Researcher: The target is a DUF4325 domain-containing protein from Flavobacterium: MKTQTKILLSSIVSNTETNSEGVKLFCVITKAIRNEESILLEIDSNMTLSSSFLNSSLGEVIDNYNLGILKTYLKVQTTKTQFERINTYLNKYNNAYHS

The starting binder is a nanobody, numbered sequentially along its chain: QVQLVESGGGSVQAGGSLRLSCAASGSIDSLQFFGWFRQAPGKEREGVAALIRAAERTYYANSVKGRFTVSLDNAKNTVYLQMNSLKPEDTALYYCAAALGSGRRWDRPVPDAYWGQGTQVTVSA

Structure prediction before any mutation:
């Protein structure tokens, strides 16, 4: 069984605005994938995830792996509204670039 | 600020080997993409090999698969390209590139990638 590690996004990044900060999350996710460990990422409700941040984090994982692998190793804990925004982003990103 | 300096180029006979080095200076901790590109006279620049650091994934052009190996020494901040079984068609100016990520295509680096000045590889028949 894969272990699941709970991680606070605020413990990984200083902000959710830039591609440089998004790369930090990318590194955490790819480490989890390599180690076959699932992560539960807690995102504070007041964090706004910019497109630059998402592209350099979740988008980069899709580019180097695929959406299925991303969803297998990354689970997100946040508000319903923010969760739906993230899912919409992932589907749009994947459909636009990986159909 | 990141600077890339290639070395290890030279002349070699077909079937020979060369190892290119790309030493990076400055802060590269956030950079995940490291790639090798080449340009022969009269041809467009093409991707040769690339490495995504955190993902530990590598990419190769079909023309070099099985002959070339890209690697990264994190302690030395140096990217290598081991080139074996060299052919005259491998003759080109070889460039190192580095960036935050690969973007959607490893062989088309993002516009803000850092580039070295290149090192010449010449393979004689």
């Amino acid at each position: 069984m894969k272990t699941q590690t709970k991680i606070l996004l605020s413990s990984i990044v200083s902000n959710t605005e830039t591609n440089s900060e998004g790369v930090k999350l990318f590194c955490v996710i790819t480490k989890a994938i390599r180690n076959e460990e699932s992560i539960l990422l807690e995102i504070d409700s007041n964090m706004t995830l910019s497109s630059s941040f998402l592209n350099s984090s979740l988008g980069e994982v899709i580019d180097n792996y695929n959406l299925g692998i991303l969803k297998t190793y990354l689970k997100v804990q946040t508000t319903k509204t923010q969760f739906e925004r993230i899912n919409t982003y992932l589907n749009k990103y994947n459909n636009a670039y990986h159909s | 600020q990141v600077q890339l300096v290639e070395s290890g180029g030279g002349s070699v006979q077909a079937g020979g080997s060369l190892r290119l080095s790309c030493a990076a200076s400055g802060s590269i901790d956030s950079l995940q993409f490291f790639g090798w590109f080449r340009q022969a006279p009269g041809k467009e620049r093409e991707g040769v090999a690339a490495l995504i650091r955190a993902a530990e994934r590598t990419y190769y052009a079909n023309s070099v698969k099985g002959r070339f190996t890209v690697s990264l020494d994190n302690a030395k901040n140096t990217v290598y390209l081991q080139m074996n079984s060299l052919k005259p068609e491998d003759t080109a100016l070889y460039y190192c590139a580095a960036a935050l990520g690969s973007g959607r295509r490893w062989d088309r680096p993002v516009p803000d990638a850092y580039w070295g000045q290149g090192t010449q590889v010449t393979v004689s028949a």

Where do they meet?

Modeller: On a mostly helical surface. The binder's CDR1 and CDR2 cover target F26 and C27, CDR2 extends to target T30, R34, N64 and Y65, and CDR3 reaches target V23, E60 and Y97. These structures and all binding outcomes are computed predictions, not measurements.

Researcher: The starting design is our template. Is it a worse binder after A55S+R57F?

Modeller: Yes, it is predicted to bind far worse. In CDR2, A55 rests against target T30 and Y65, while R57 contacts target N64 and Y65. The variant has no reliable placement, and this trial cannot separate the replacements.

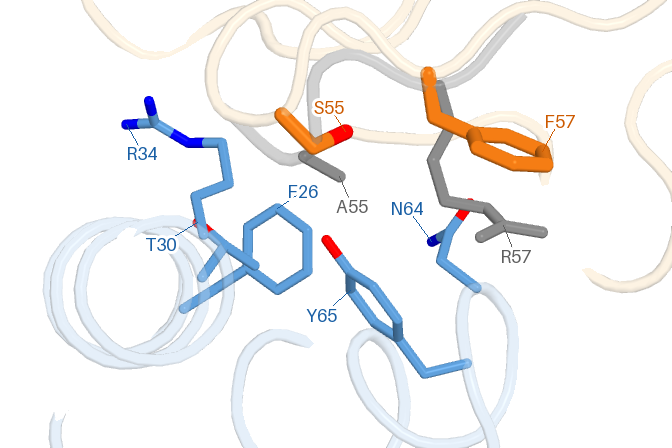
A55S+R57F overlaid on the template's pose near target T30, N64 and Y65, with old side chains gray, new ones orange and target residues blue. Here and below, any dashes link polar atoms that lie close in one sampled model; the text counts only contacts that most of the models share.

Researcher: What is the net effect of Q32M?

Modeller: A large predicted loss. Q32 in CDR1 lies against target F26 and C27. Methionine might seem suited to those nonpolar neighbours, yet yields no dependable complex. The contacts don't explain why.

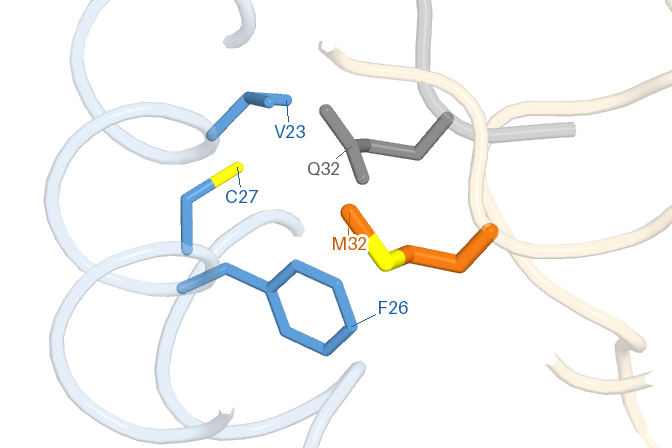
Q32M beside target V23, F26 and C27.

Researcher: Is R104D a gain-of-affinity replacement?

Modeller: No, predicted affinity falls sharply. R104 in CDR3 leans on target Y97, and with aspartate the pose is uncertain. A short, negative side chain may lack reach and be repelled by nearby target D63.

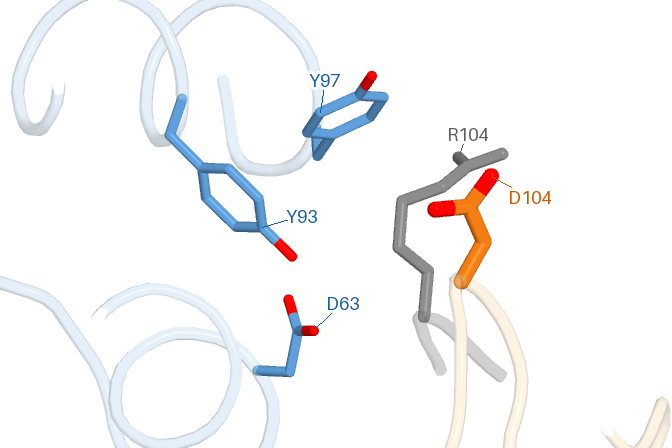
R104D overlaid on the template's pose near target D63, Y93 and Y97.

Researcher: Is S30R+G103S better, worse or the same?

Modeller: Far worse, by prediction. S30 in CDR1 only grazes target V23, and G103 in CDR3 brushes target E60 and D63. Light as those contacts are, the variant cannot be placed reliably.

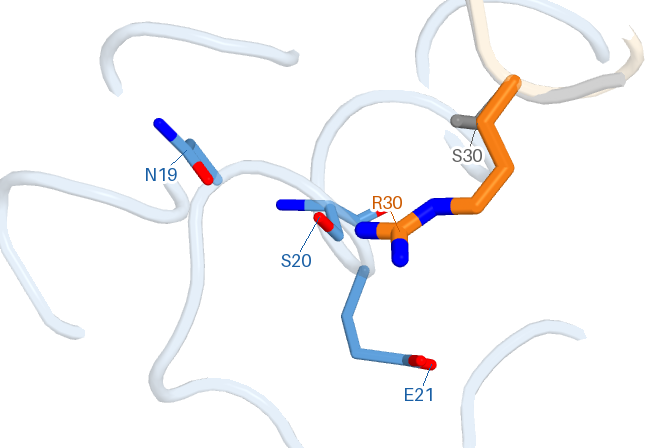
S30R overlaid on the template's pose near target N19, S20 and E21.

Researcher: I52T: good idea or bad for binding?

Modeller: Bad; predicted binding drops. I52 in CDR2 sits against target F26. Smaller, more polar threonine probably covers that ring less well, though its position is unresolved.

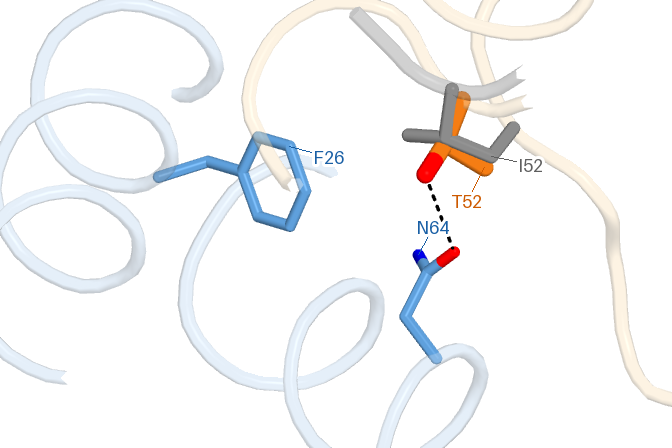
I52T beside target F26 and N64.

Researcher: Does G103S alone impair binding?

Modeller: Yes, modelled binding is severely impaired even without S30R, and no clear pose emerges. Glycine hardly meets target E60 and D63, so it may instead allow a tight fit or backbone turn that serine hinders.

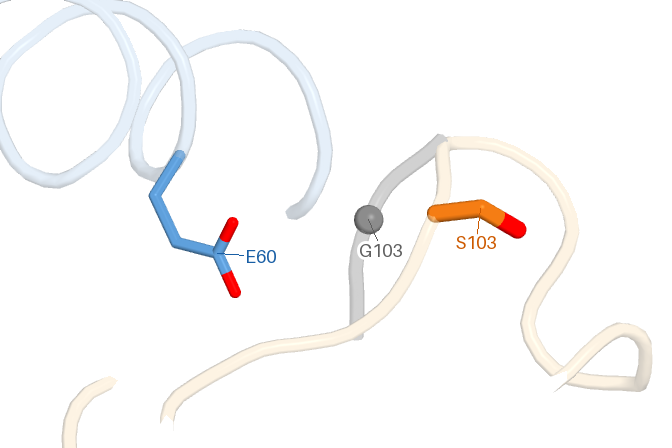
G103S overlaid on the template's pose near target E60.

Researcher: Is the binder worse after R57G?

Modeller: Yes, it is expected to bind worse, with no settled pose. Glycine removes the side chain that lies along target N64 and Y65 and hydrogen-bonds to the N64 backbone, a likely reason for the loss.

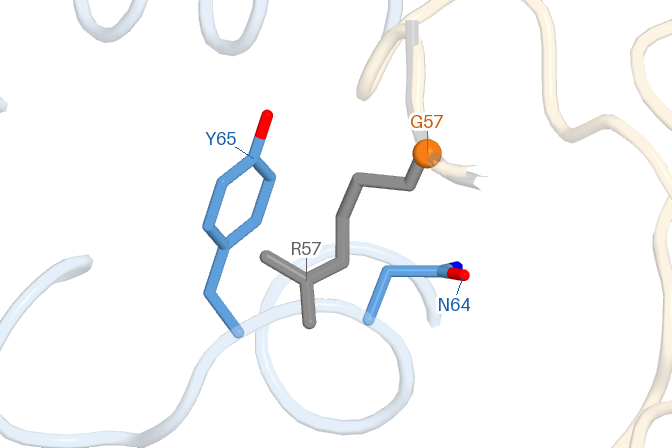
R57G overlaid on the template's pose near target N64 and Y65.

Researcher: What net effect does G101K have?

Modeller: A large predicted gain, making this the new template. G101 in CDR3 only skims target E60, whereas lysine settles against target S56 and E60, plausibly helped by opposite charges. Neighbouring binder residues gain contacts too: L100 meets target N19, S102 hydrogen-bonds to target N64, and R104 reaches target Y93.

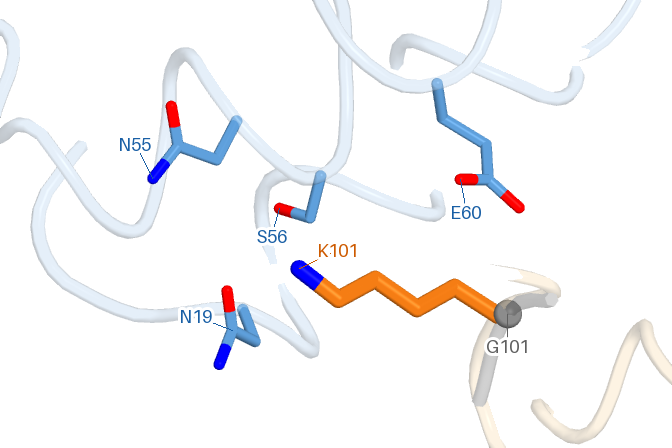
G101K beside target S56 and E60.

Researcher: Does Y59N+L100F raise affinity?

Modeller: No, computed affinity drops steeply. Y59 in CDR2 hydrogen-bonds to target N64, and L100 in CDR3 fits against target N19, S20 and V23. Asparagine may be too short or phenylalanine too bulky, but the variant offers no trustworthy structure.

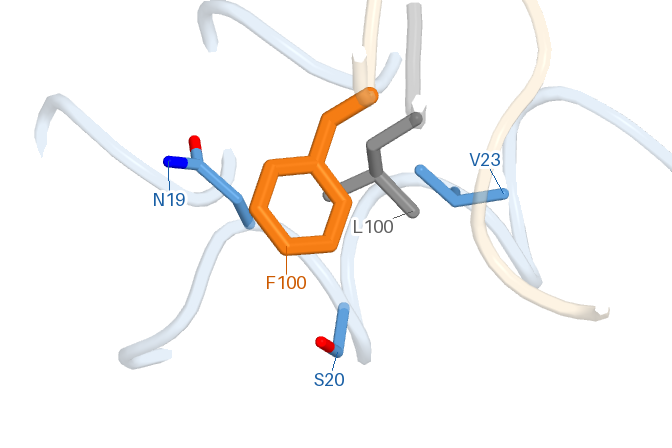
L100F beside target N19, S20 and V23.

Researcher: Is R57F alone better than the template, worse or the same?

Modeller: Much worse in the prediction, with no convincing placement. Like glycine, phenylalanine cannot supply arginine's hydrogen bond to the target N64 backbone, which suggests bulk is no substitute.

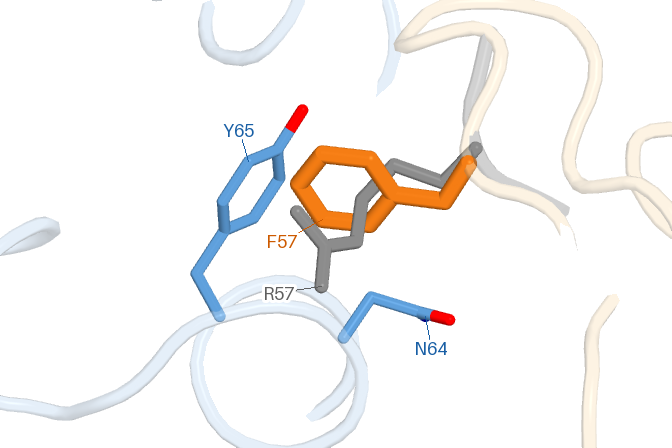
R57F overlaid on the template's pose near target N64 and Y65.

Researcher: A54S: good or bad for binding?

Modeller: Good; predicted affinity rises, and the template takes it on. This CDR2 position keeps its contact with target C27 and its backbone hydrogen bond to target R34. Serine adds a hydrogen bond to target T30, probably the source of the gain.

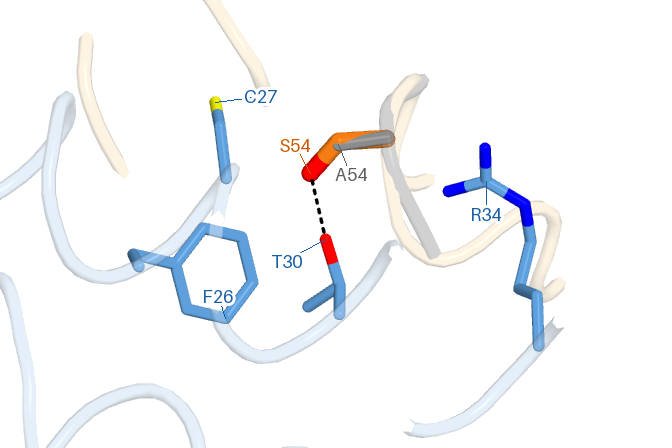
A54S beside target C27, T30 and R34.

Researcher: Does I52N+R104W impair binding?

Modeller: Yes, the predicted damage is large, and the pose becomes doubtful. Asparagine puts a polar group where I52 meets target F26. Tryptophan replaces an arginine that touches target Y93 and Y97 and hydrogen-bonds to the Y93 backbone. Either could be responsible.

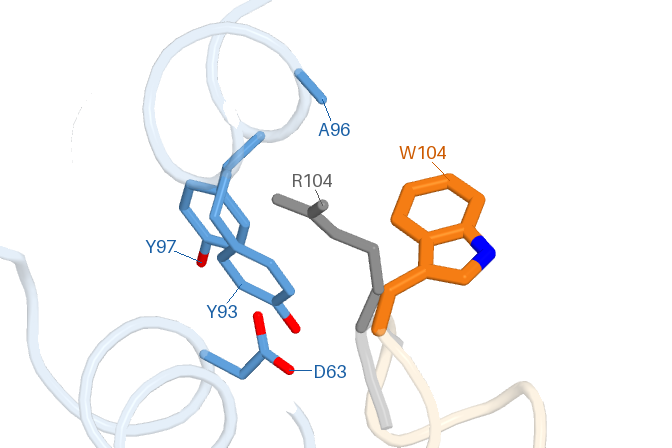
R104W overlaid on the template's pose near target D63, Y93 and Y97.

Researcher: Does S102N make a worse binder than the template?

Modeller: Yes, far worse as modelled. S102 in CDR3 hydrogen-bonds to target E60 and N64, and its backbone also bonds to E60. Asparagine's longer amide may not match that geometry, though its contacts cannot be established.

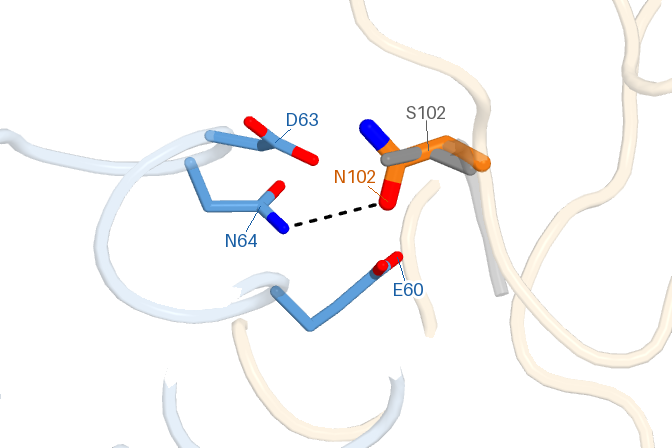
S102N beside target E60, D63 and N64.

Researcher: What is the net effect of S54H?

Modeller: A heavy loss in predicted binding, without a credible pose. Alanine and serine both fit beside target C27 and R34, so a histidine ring probably crowds the site, besides giving up serine's bond to target T30.

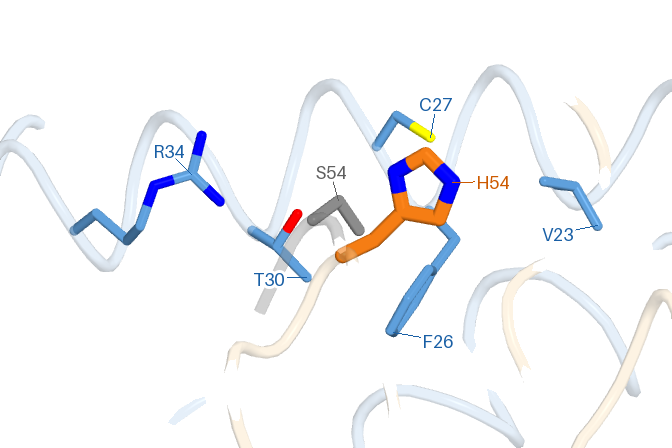
S54H beside target F26, C27, T30 and R34.

Researcher: Is L100F+G103S a gain in affinity?

Modeller: No, expected affinity is much lower, and the complex is ill-defined. L100 nestles against target N19, S20 and V23, while the G103 backbone now hydrogen-bonds to target E60. G103S is harmful alone in an earlier template, so phenylalanine's own effect remains unknown.

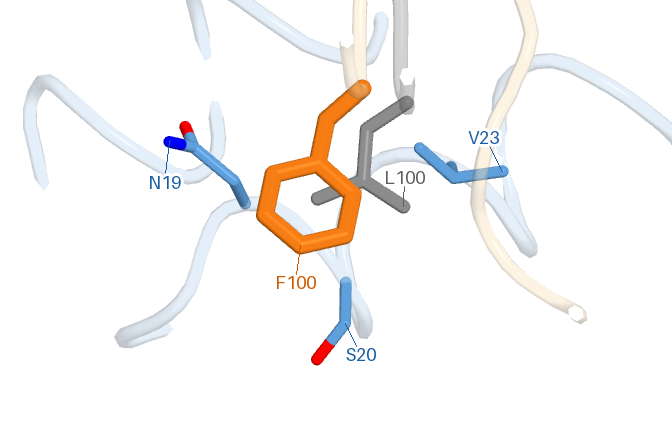
L100F beside target N19, S20 and V23.

Researcher: Y59W+G103A: good idea or bad?

Modeller: Bad; modelled binding drops greatly. Tryptophan touches target N64 without tyrosine's hydrogen bond, and alanine loses glycine's backbone bond to target E60. Hydrogen bonds from binder S102 to target N64 and from binder R104 to the target Y93 backbone also disappear. CDR3 may have shifted, but neither replacement is isolated.

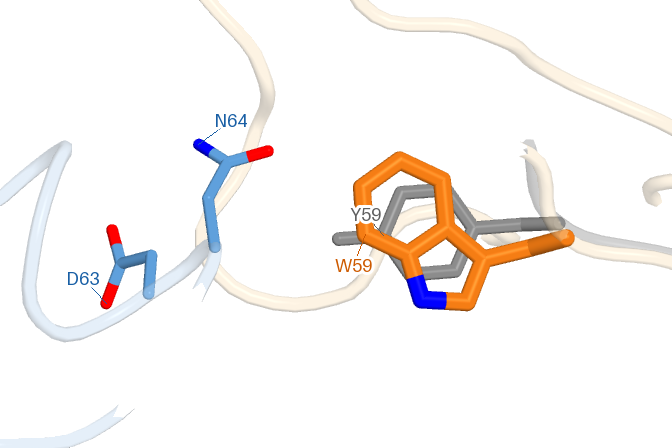
Y59W beside target D63 and N64.

Researcher: Does S54A+K101H impair binding?

Modeller: Yes, predicted binding is much weaker. Alanine touches target F26 and C27 but loses the hydrogen bonds to target T30 and R34. Histidine keeps lysine's contact with target E60 but misses S56.

Elsewhere, binder I52 gains contact with target N64 and binder R104 a hydrogen bond to target Y93, while binder A55 leaves target T30 and binder G103 loses its bond to target E60. The A54S trial suggests the reversal explains part of the cost.

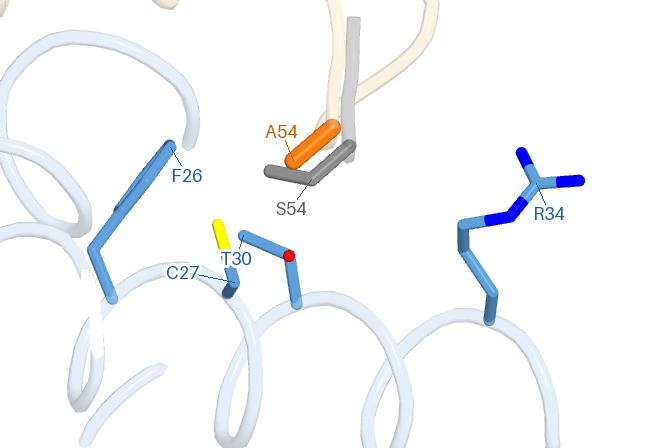
S54A beside target F26, C27, T30 and R34.

Researcher: Is the binder worse after S102R+V110P?

Modeller: No, it is predicted to bind better, and both CDR3 replacements are kept. Arginine gives up serine's side-chain bonds to target E60 and N64 but retains the backbone bond to E60. It also lies along target D63, an acidic neighbour that may suit its charge, and hydrogen-bonds to that residue's backbone.

Binder I52 picks up target N64 and binder R104 gains a hydrogen bond to target Y93, while binder G103 loses its bond to target E60. Neither valine nor proline at 110 steadily touches the target, but proline could stiffen the loop, so the credit belongs to the pair.

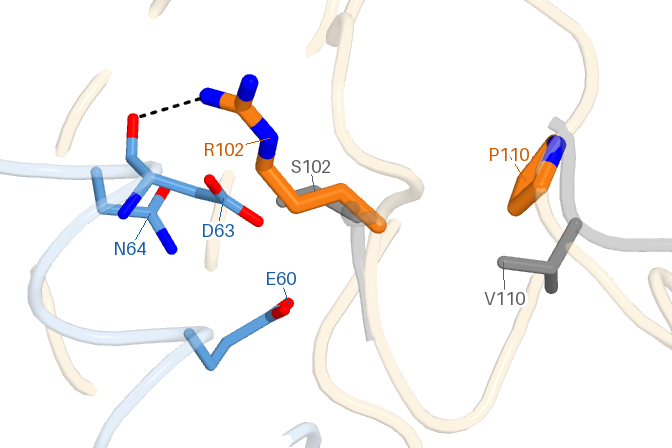
S102R+V110P with target E60, D63 and N64.

Researcher: Which design is best overall?

Modeller: The one carrying A54S+G101K+S102R+V110P, which has a confidently modelled interface and is predicted to bind far better than the start: QVQLVESGGGSVQAGGSLRLSCAASGSIDSLQFFGWFRQAPGKEREGVAALIRSAERTYYANSVKGRFTVSLDNAKNTVYLQMNSLKPEDTALYYCAAALKRGRRWDRPPPDAYWGQGTQVTVSA

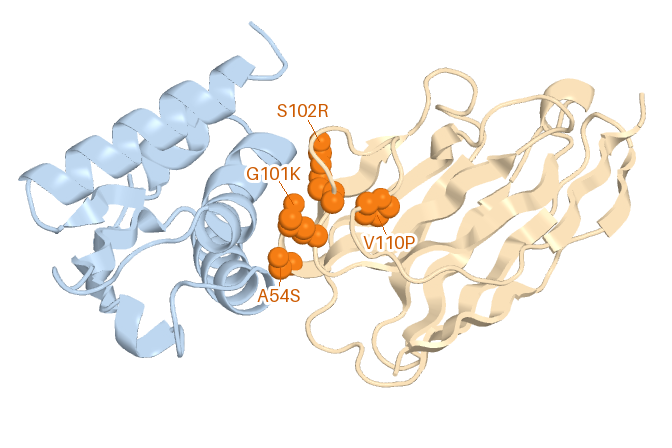
The final complex, with the target pale blue, the binder pale orange and side chains that differ from the start as orange spheres.

Researcher: What does this target want from a binder?

Modeller: The predictions favor long, positive CDR3 side chains near the target's acidic residues: K101 against target S56 and E60, R102 along target D63, and R104 forming a salt bridge with D63 and hydrogen bonds with target Y93. Binder L100 covers target N19, S20 and V23.

In the other loops, they favor glutamine at 32 and hydrophobic isoleucine at 52 against target F26, and a small hydroxyl side chain at 54 for target T30. Binder E56 pairs with target R34, while binder R57 and Y59 hydrogen-bond to target N64.

They argue against these changes in the binder: methionine at 32, polar residues at 52, a ring at 54, losing arginine at 57, asparagine at 102 and negative charge at 104. Position 103 appears best left as glycine, however little it touches the target.